A strand at a protein's surface poses a mixed chemical problem: its backbone needs hydrogen-bond partners in the right register, while the nonpolar and charged side chains around it each need suitable neighbors. Such a site, bordered by loops and helix, was presented to a 70-residue minibinder by a thioredoxin domain-containing protein from Pyrodictiaceae. All structures and changes in binding described here were computed from modelled interfaces, not measured.

Target sequence: MPFKPSTIQEFENMLKKKRVVLALYYREGERHSTYIRELAESLKLNIEPSIPILLVDVSRLEEVRDKYGVTSVPRLQLFLDGNVVWEQLGVLGTISADKEAIRFGIRESLRKQGYTLKDLGIRVYF

Starting binder sequence: KRKVTKIEAAKDSQGALEGRLITEDGIRTTIASSDASDVSALYAIAKQNLDEESAARFLRALREFLEENQ

Predicted structure:
Amino acid sequence: MPFKPSTIQEFENMLKKKRVVLALYYREGERHSTYIRELAESLKLNIEPSIPILLVDVSRLEEVRDKYGVTSVPRLQLFLDGNVVWEQLGVLGTISADKEAIRFGIRESLRKQGYTLKDLGIRVYF
Amino acid sequence: KRKVTKIEAAKDSQGALEGRLITEDGIRTTIASSDASDVSALYAIAKQNLDEESAARFLRALREFLEENQ
Repeated sequence: MPFKPSTIQEFENMLKKKRVVLALYYREGERHSTYIRELAESLKLNIEPSIPILLVDVSRLEEVRDKYGVTSVPRLQLFLDGNVVWEQLGVLGTISADKEAIRFGIRESLRKQGYTLKDLGIRVYF
Repeated sequence: KRKVTKIEAAKDSQGALEGRLITEDGIRTTIASSDASDVSALYAIAKQNLDEESAARFLRALREFLEENQ
């Protein structure tokens, strides 16, 4: 199970532990909530422990929703040193398609910040 | 709601329509939907997240892309 922070403090503590973090946002009971949880569980095999996954129910963590501008779900945000550098609004709805989009988003957004995964000591298995 | 500085409509490797944006604050943003080729679904997401002008520009870009790729 990916980490589910209970408070904004837990959420932000994770942003400090690793330079790159991926957050997945959903609202329980809405379309794609089950899919987002399945996607998160599958992604563990590809990016953890190098890139922690945070799984956020925005109905329970409204302070995170508000601070990080989560105006719609489902949503993905990639953090570099505590700052959002990439997001995806919506999902493609299949694990393989969304993993491909995530692989591209991670690599390109970090490259635009001047980093390769190797520079950051990150190992991923897509 | 955010303003975009760059908008591109595209299809991914699976043929699904998507938007690729850069918001005014420089964040690279993808808009994607599980609904097959549904411009209205992508536009609904844009309206929830972008200012009115940017969402309208996005809708126009999607429509122009589909016309040119018929």

In the starting model, the binder's third strand paired with the target, the backbones of binder R28, T30 and A32 hydrogen-bonding to target E87 and L89. The side chain of target L89 was covered by binder T29, I31, I45 and N49. Salt bridges joined binder R2 to target E87 and binder D35 to target R31. This design served as the first lead, and every edit was made in the binder.

Trial 1 introduced T29K, which ranked worse than the starting design. The threonine, on the pairing strand, had rested against target L89. Lysine gave up that contact for a salt bridge with target E87, and binder R2 lost its own bridge to that glutamate. The edit thus appeared to replace one ion pair with another at the cost of nonpolar contact.

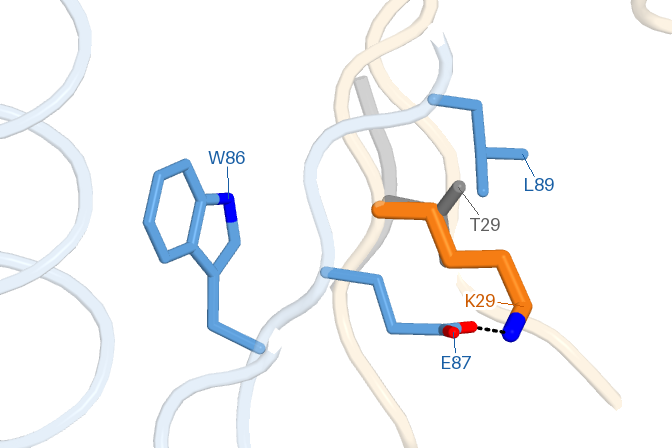
T29K beside target W86, E87 and L89, with the old side chain in gray, the new one in orange and target residues in blue. Throughout, dashed lines are the polar contacts of just the one model drawn; the discussion ignores those that don't recur across predictions.

In trial 2, D12E was predicted to weaken binding greatly. The aspartate, in the binder's first strand, had only grazed target L92, and the variant could not be placed reliably on the target. So marginal a contact did not explain why one extra methylene mattered.

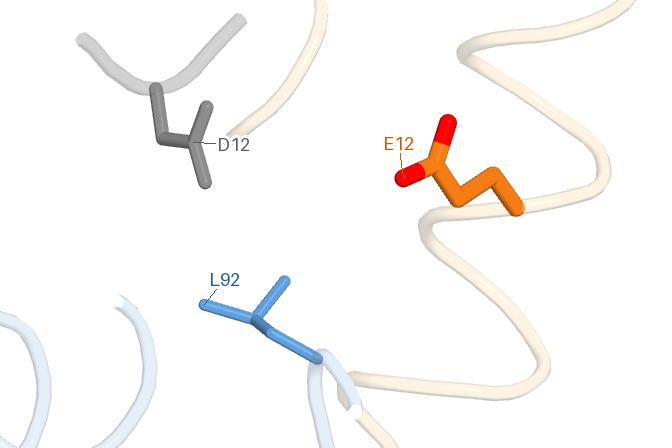
D12E near target L92, with the variant laid onto the earlier design's pose.

Trial 3 combined D12N/Q14E, and predicted affinity increased. N12 remained at the fringe of target L92. In the adjoining loop, E14 kept the glutamine's contact with target A97 and added a hydrogen bond to target S96, although it lay near the like charge of target E100. Binder R28 also came against target S109. A carboxylate is a good acceptor for a serine hydroxyl, which may have helped, but neither edit was tested alone. Both were carried forward in the new lead.

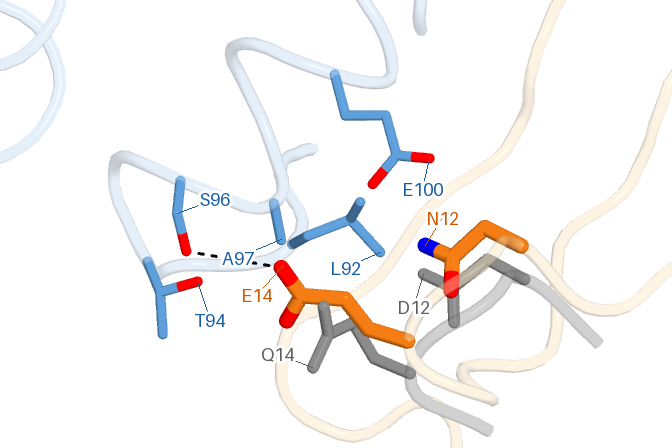
D12N/Q14E with target L92, T94, S96, A97 and E100.

With T29L, trial 4 gave a far poorer predicted binder than the current lead. The threonine had lain against target E87 and L89, whereas the leucine variant yielded no trustworthy complex. Threonine's β-branching favors strands, but without a pose the cause of the loss in this background remained unclear.

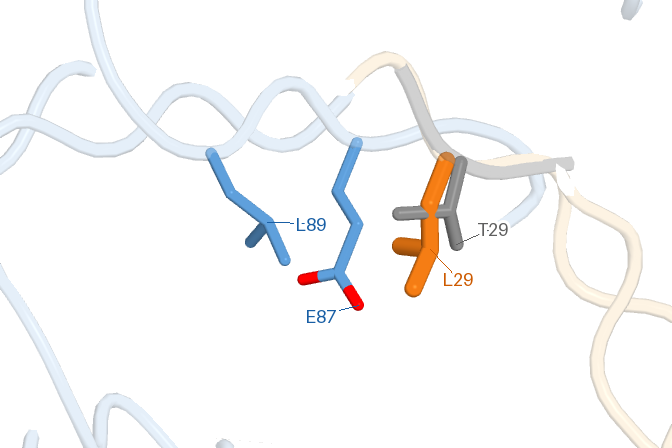
T29L beside target E87 and L89, with the variant laid onto the earlier design's pose.

The S13T/I45M pair of trial 5 ranked far worse. In its loop, T13 preserved the serine's hydrogen bond to target E100 and added side-chain contact with it. On the binder's first helix, M45 still met target L89, while nearby binder Q48 lost contact with target S72. Flexible methionine may have fitted less well than isoleucine, though the contacts changed little and the two edits could not be separated.

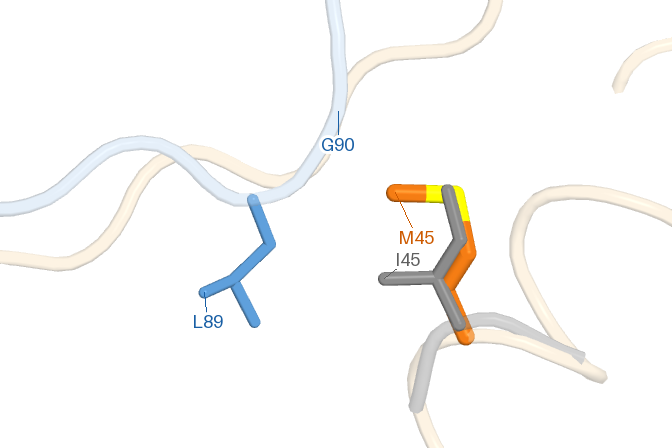
I45M with target L89 and G90.

Trial 6, N12S, left predicted affinity essentially unchanged. The asparagine's faint contact with target L92 disappeared, as did the hydrogen bond from binder S13 to target E100. Neither seemed essential here, and the current lead kept N12.

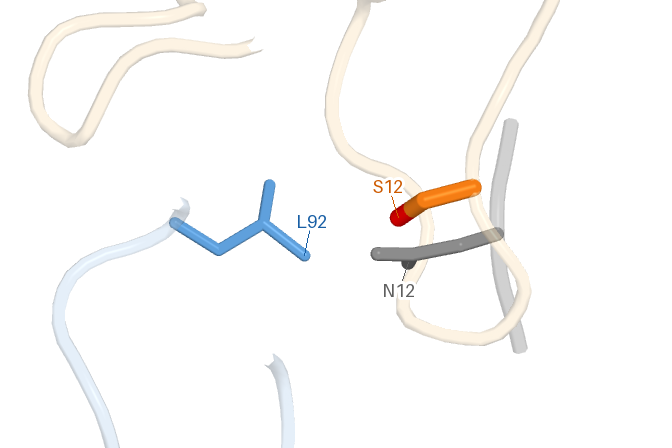
N12S near target L92.

For S33I in trial 7, predicted affinity decreased sharply. The serine sat in the loop just beyond the pairing strand, only brushing target V91 and L92. Although those neighbors were nonpolar, the isoleucine variant found no dependable binding arrangement. A bulky side chain may have disturbed the loop, where binder S34 made a backbone hydrogen bond with target V91.

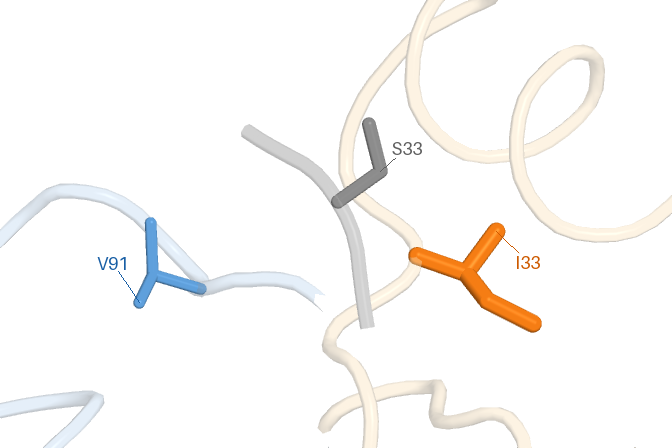
S33I near target V91, with the variant laid onto the earlier design's pose.

Trial 8 tested I45H, which was predicted to bind much more weakly. Histidine still touched target L89, but a flat, polar ring was probably a poorer partner for leucine than an aliphatic chain. Elsewhere, binder R28 lost contact with target K112. New contacts, including binder R20 with target F104 and binder I22 with target K112, did not make up the loss.

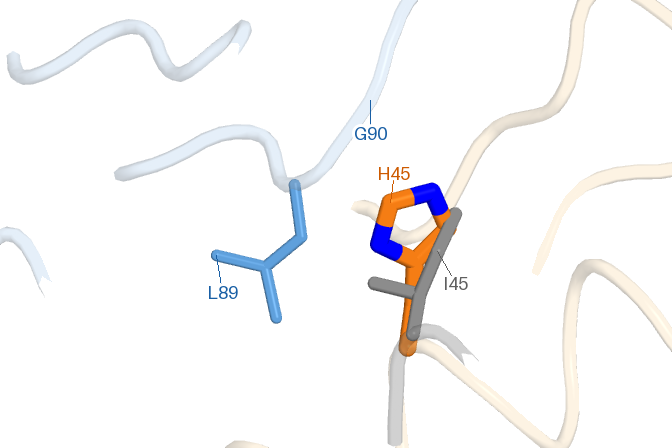
I45H with target L89 and G90.

S33Y, the edit in trial 9, ranked far below the current lead. Tyrosine formed a hydrogen bond to target R31, which the serine had not reached. Since both isoleucine and tyrosine fared badly here, the loop likely needed a small residue more than an additional contact.

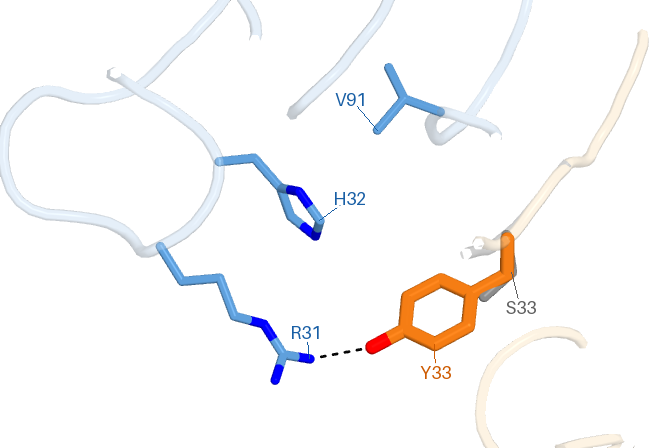
S33Y with target R31, H32 and V91.

Trial 10 brought together A16Q/I27Q/D35G/N49Y, and the result was a much poorer predicted binder. Q16, in the second strand, made fuller contact with target L92 than alanine had, but Q27, in the third, kept only target V84 and lost W86. In the loop, G35 removed the salt bridge to target R31. On the first helix, Y49 stayed against target L89 but exchanged hydrogen bonds with target T71, S72 and R75 for one with E87, and binder R2 lost its bridge to that glutamate. Any of these losses could have contributed.

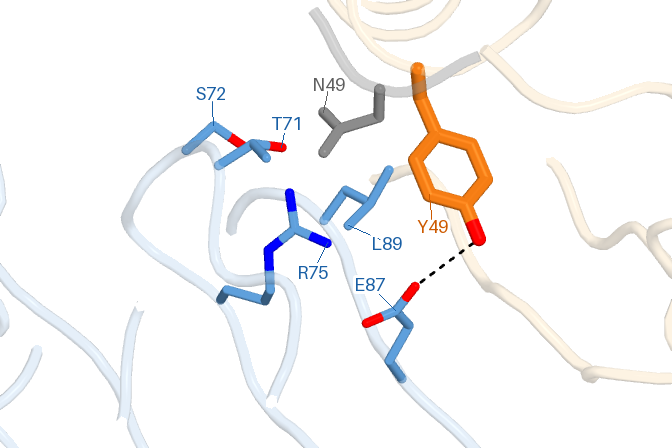
N49Y with target T71, S72, R75, E87 and L89.

In trial 11, S34E was predicted to weaken binding. This loop serine had hydrogen-bonded to target R31 and H32. Glutamate converted the first interaction into a salt bridge and kept the second, along with the backbone bond to target V91, so the contacts offered no clear reason for the decline. Binder D35 already paired with target R31, and a second adjacent carboxylate may have added more repulsion and desolvation cost than attraction.

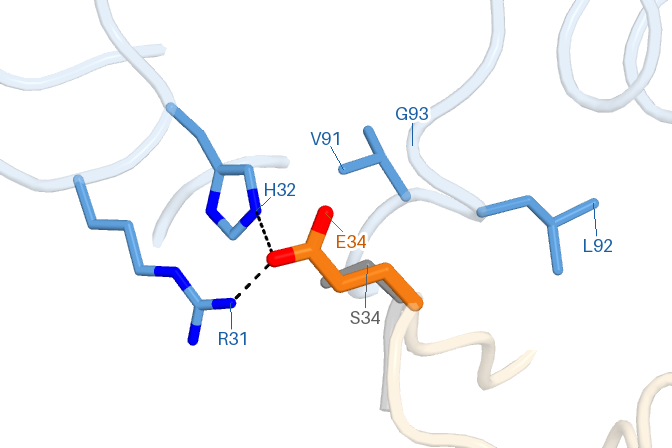
S34E with target R31, H32, V91, L92 and G93.

Trial 12 made the edit N49E, which was predicted to bind more tightly. Glutamate retained the hydrogen bond to target T71 and the contact with target L89, lost the bond to target S72, and turned the bond with target R75 into a salt bridge. That pairing plausibly outweighed the nearby negative charge of target E87. Other contacts shifted too: binder R20 and I22 reached target F104 and K112, while binder I31 left target L89. The variant became the current lead.

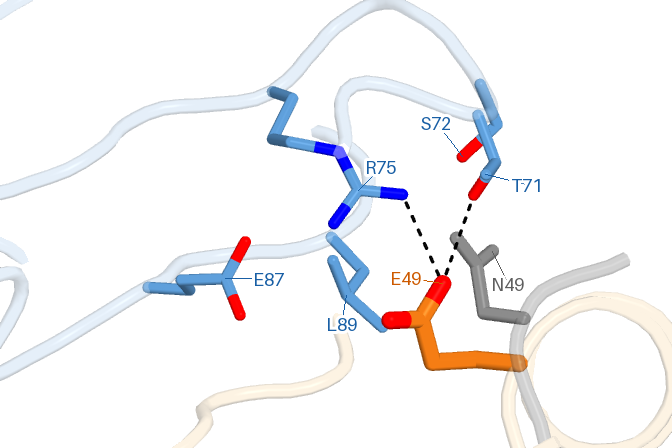
N49E with target T71, S72, R75, E87 and L89.

Predicted affinity decreased steeply with D35G/E49Q in trial 13. Q49 still engaged target T71 and L89 but no longer paired with target R75, and G35 again lost the bridge to target R31. Removing the acidic partners of both arginines was a likely cause, although glycine could also have loosened the loop, and the share of each edit was unknown.

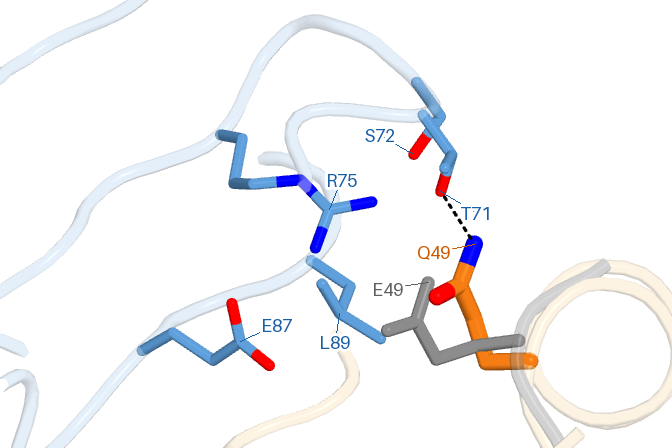
E49Q with target T71, S72, R75, E87 and L89.

Trial 14 joined E18L/T29L/D35E/E64K and ranked better. L18, in the second strand, was only marginally in touch with the target, and K64, in the second helix, made no consistent contact. E35 preserved the salt bridge to target R31, while L29 lay against target E87 instead of L89. Binder E14 lost contact with target A97, and binder S34 lost its bond to target R31. These contacts did not explain the gain, and no single edit could be credited. T29L had fared very badly in trial 4, so its effect apparently depended on the surrounding sequence. All four edits entered the current lead.

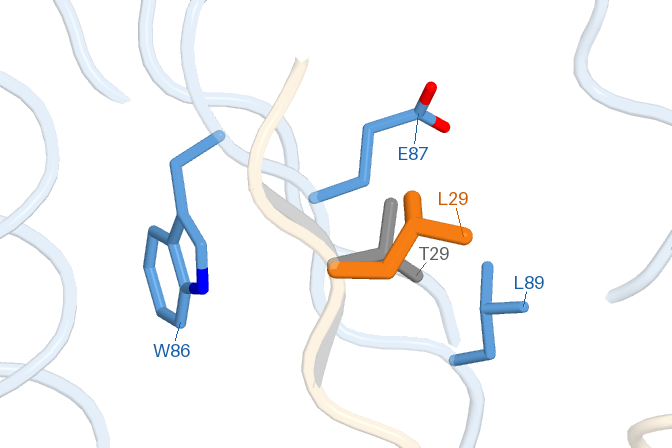
T29L with target W86, E87 and L89.

In trial 15, I27G/R28I ranked about level with the current lead. Glycine surrendered the isoleucine's contacts with target V84 and W86. I28 kept the backbone bonds to target V85 and E87, lost the arginine's hydrogen bond to the backbone of target E108, and gained contact with target W86 and K112. It also removed a positive charge near target R111. Gains and losses may have cancelled, and neither edit was kept.

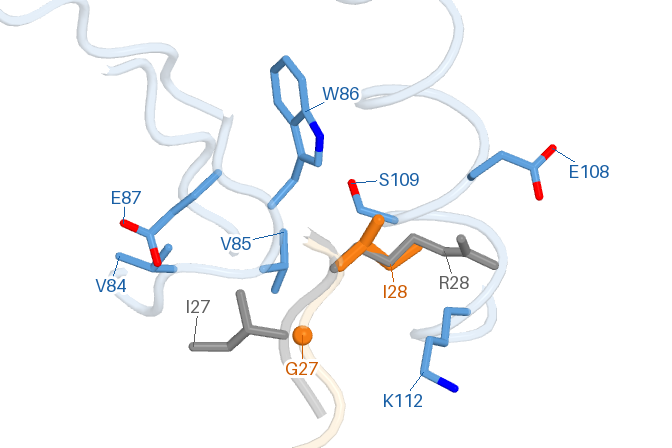
I27G/R28I with target V84, V85, W86, E87, E108, S109 and K112.

Trial 16 paired R2N/A32Y, which was predicted to bind far more weakly. N2, near the binder's N-terminus, lost the salt bridge to target E87. On the pairing strand, Y32 kept the alanine's backbone bond to target L89 and its contacts with target V91 and L92, and extended to target Q88 and A101. However, binder S13 and E14 lost hydrogen bonds to target E100 and S96, and binder T30 lost contact with target W86. The ring may have displaced its neighbors, but the missing salt bridge was also a possible cause.

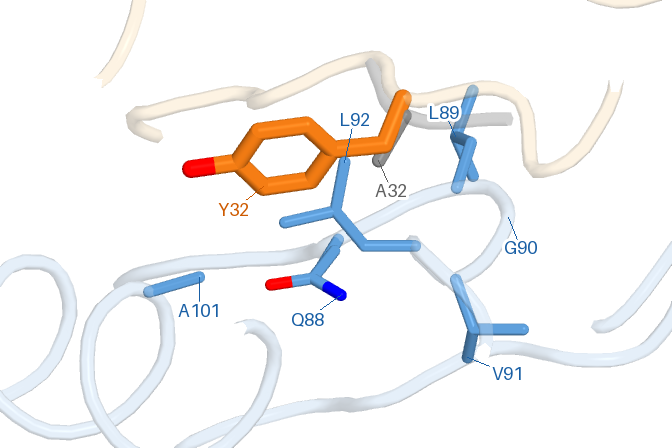
A32Y with target Q88, L89, G90, V91, L92 and A101.

The best design overall was that of trial 14, carrying D12N/Q14E/E18L/T29L/D35E/N49E/E64K. It ranked far better than the starting design, and its interface was predicted with confidence.

Final binder sequence: KRKVTKIEAAKNSEGALLGRLITEDGIRLTIASSEASDVSALYAIAKQELDEESAARFLRALRKFLEENQ

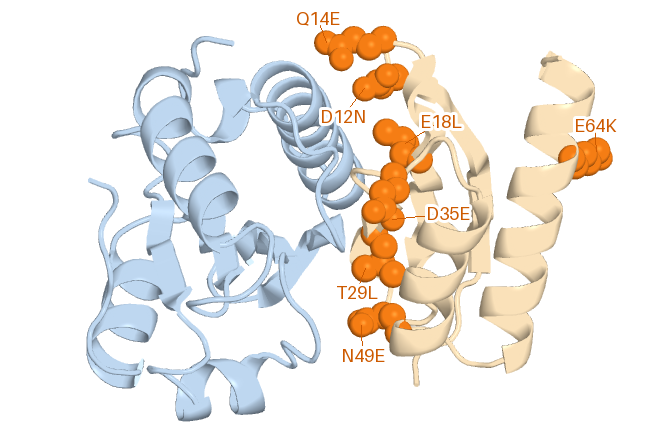
The whole final complex, with the target in pale blue, the binder in pale orange and side chains that differ from the start as orange spheres.

Taken together, the predictions favored a binder whose residues 28, 30, 32 and 34 paired through their backbones with target V85, E87, L89 and V91, with isoleucine at binder position 45 covering target L89. They also favored acidic partners for the target's arginines. The clearest case was binder E49 opposite target R75, while aspartate or glutamate at binder position 35 served target R31. Every lead kept binder R2 against target E87 and a small alanine at position 32, and the later leads had E14 beside target S96, though none of these was tested alone.

The predictions disfavored bulk at binder position 33, histidine at 45, lysine at 29 and glutamate at 12 or 34, and leucine at 29 was tolerated only alongside other changes. A new salt bridge or hydrogen bond was not enough in itself: charge appeared most useful opposite a target residue that still lacked an ionic partner.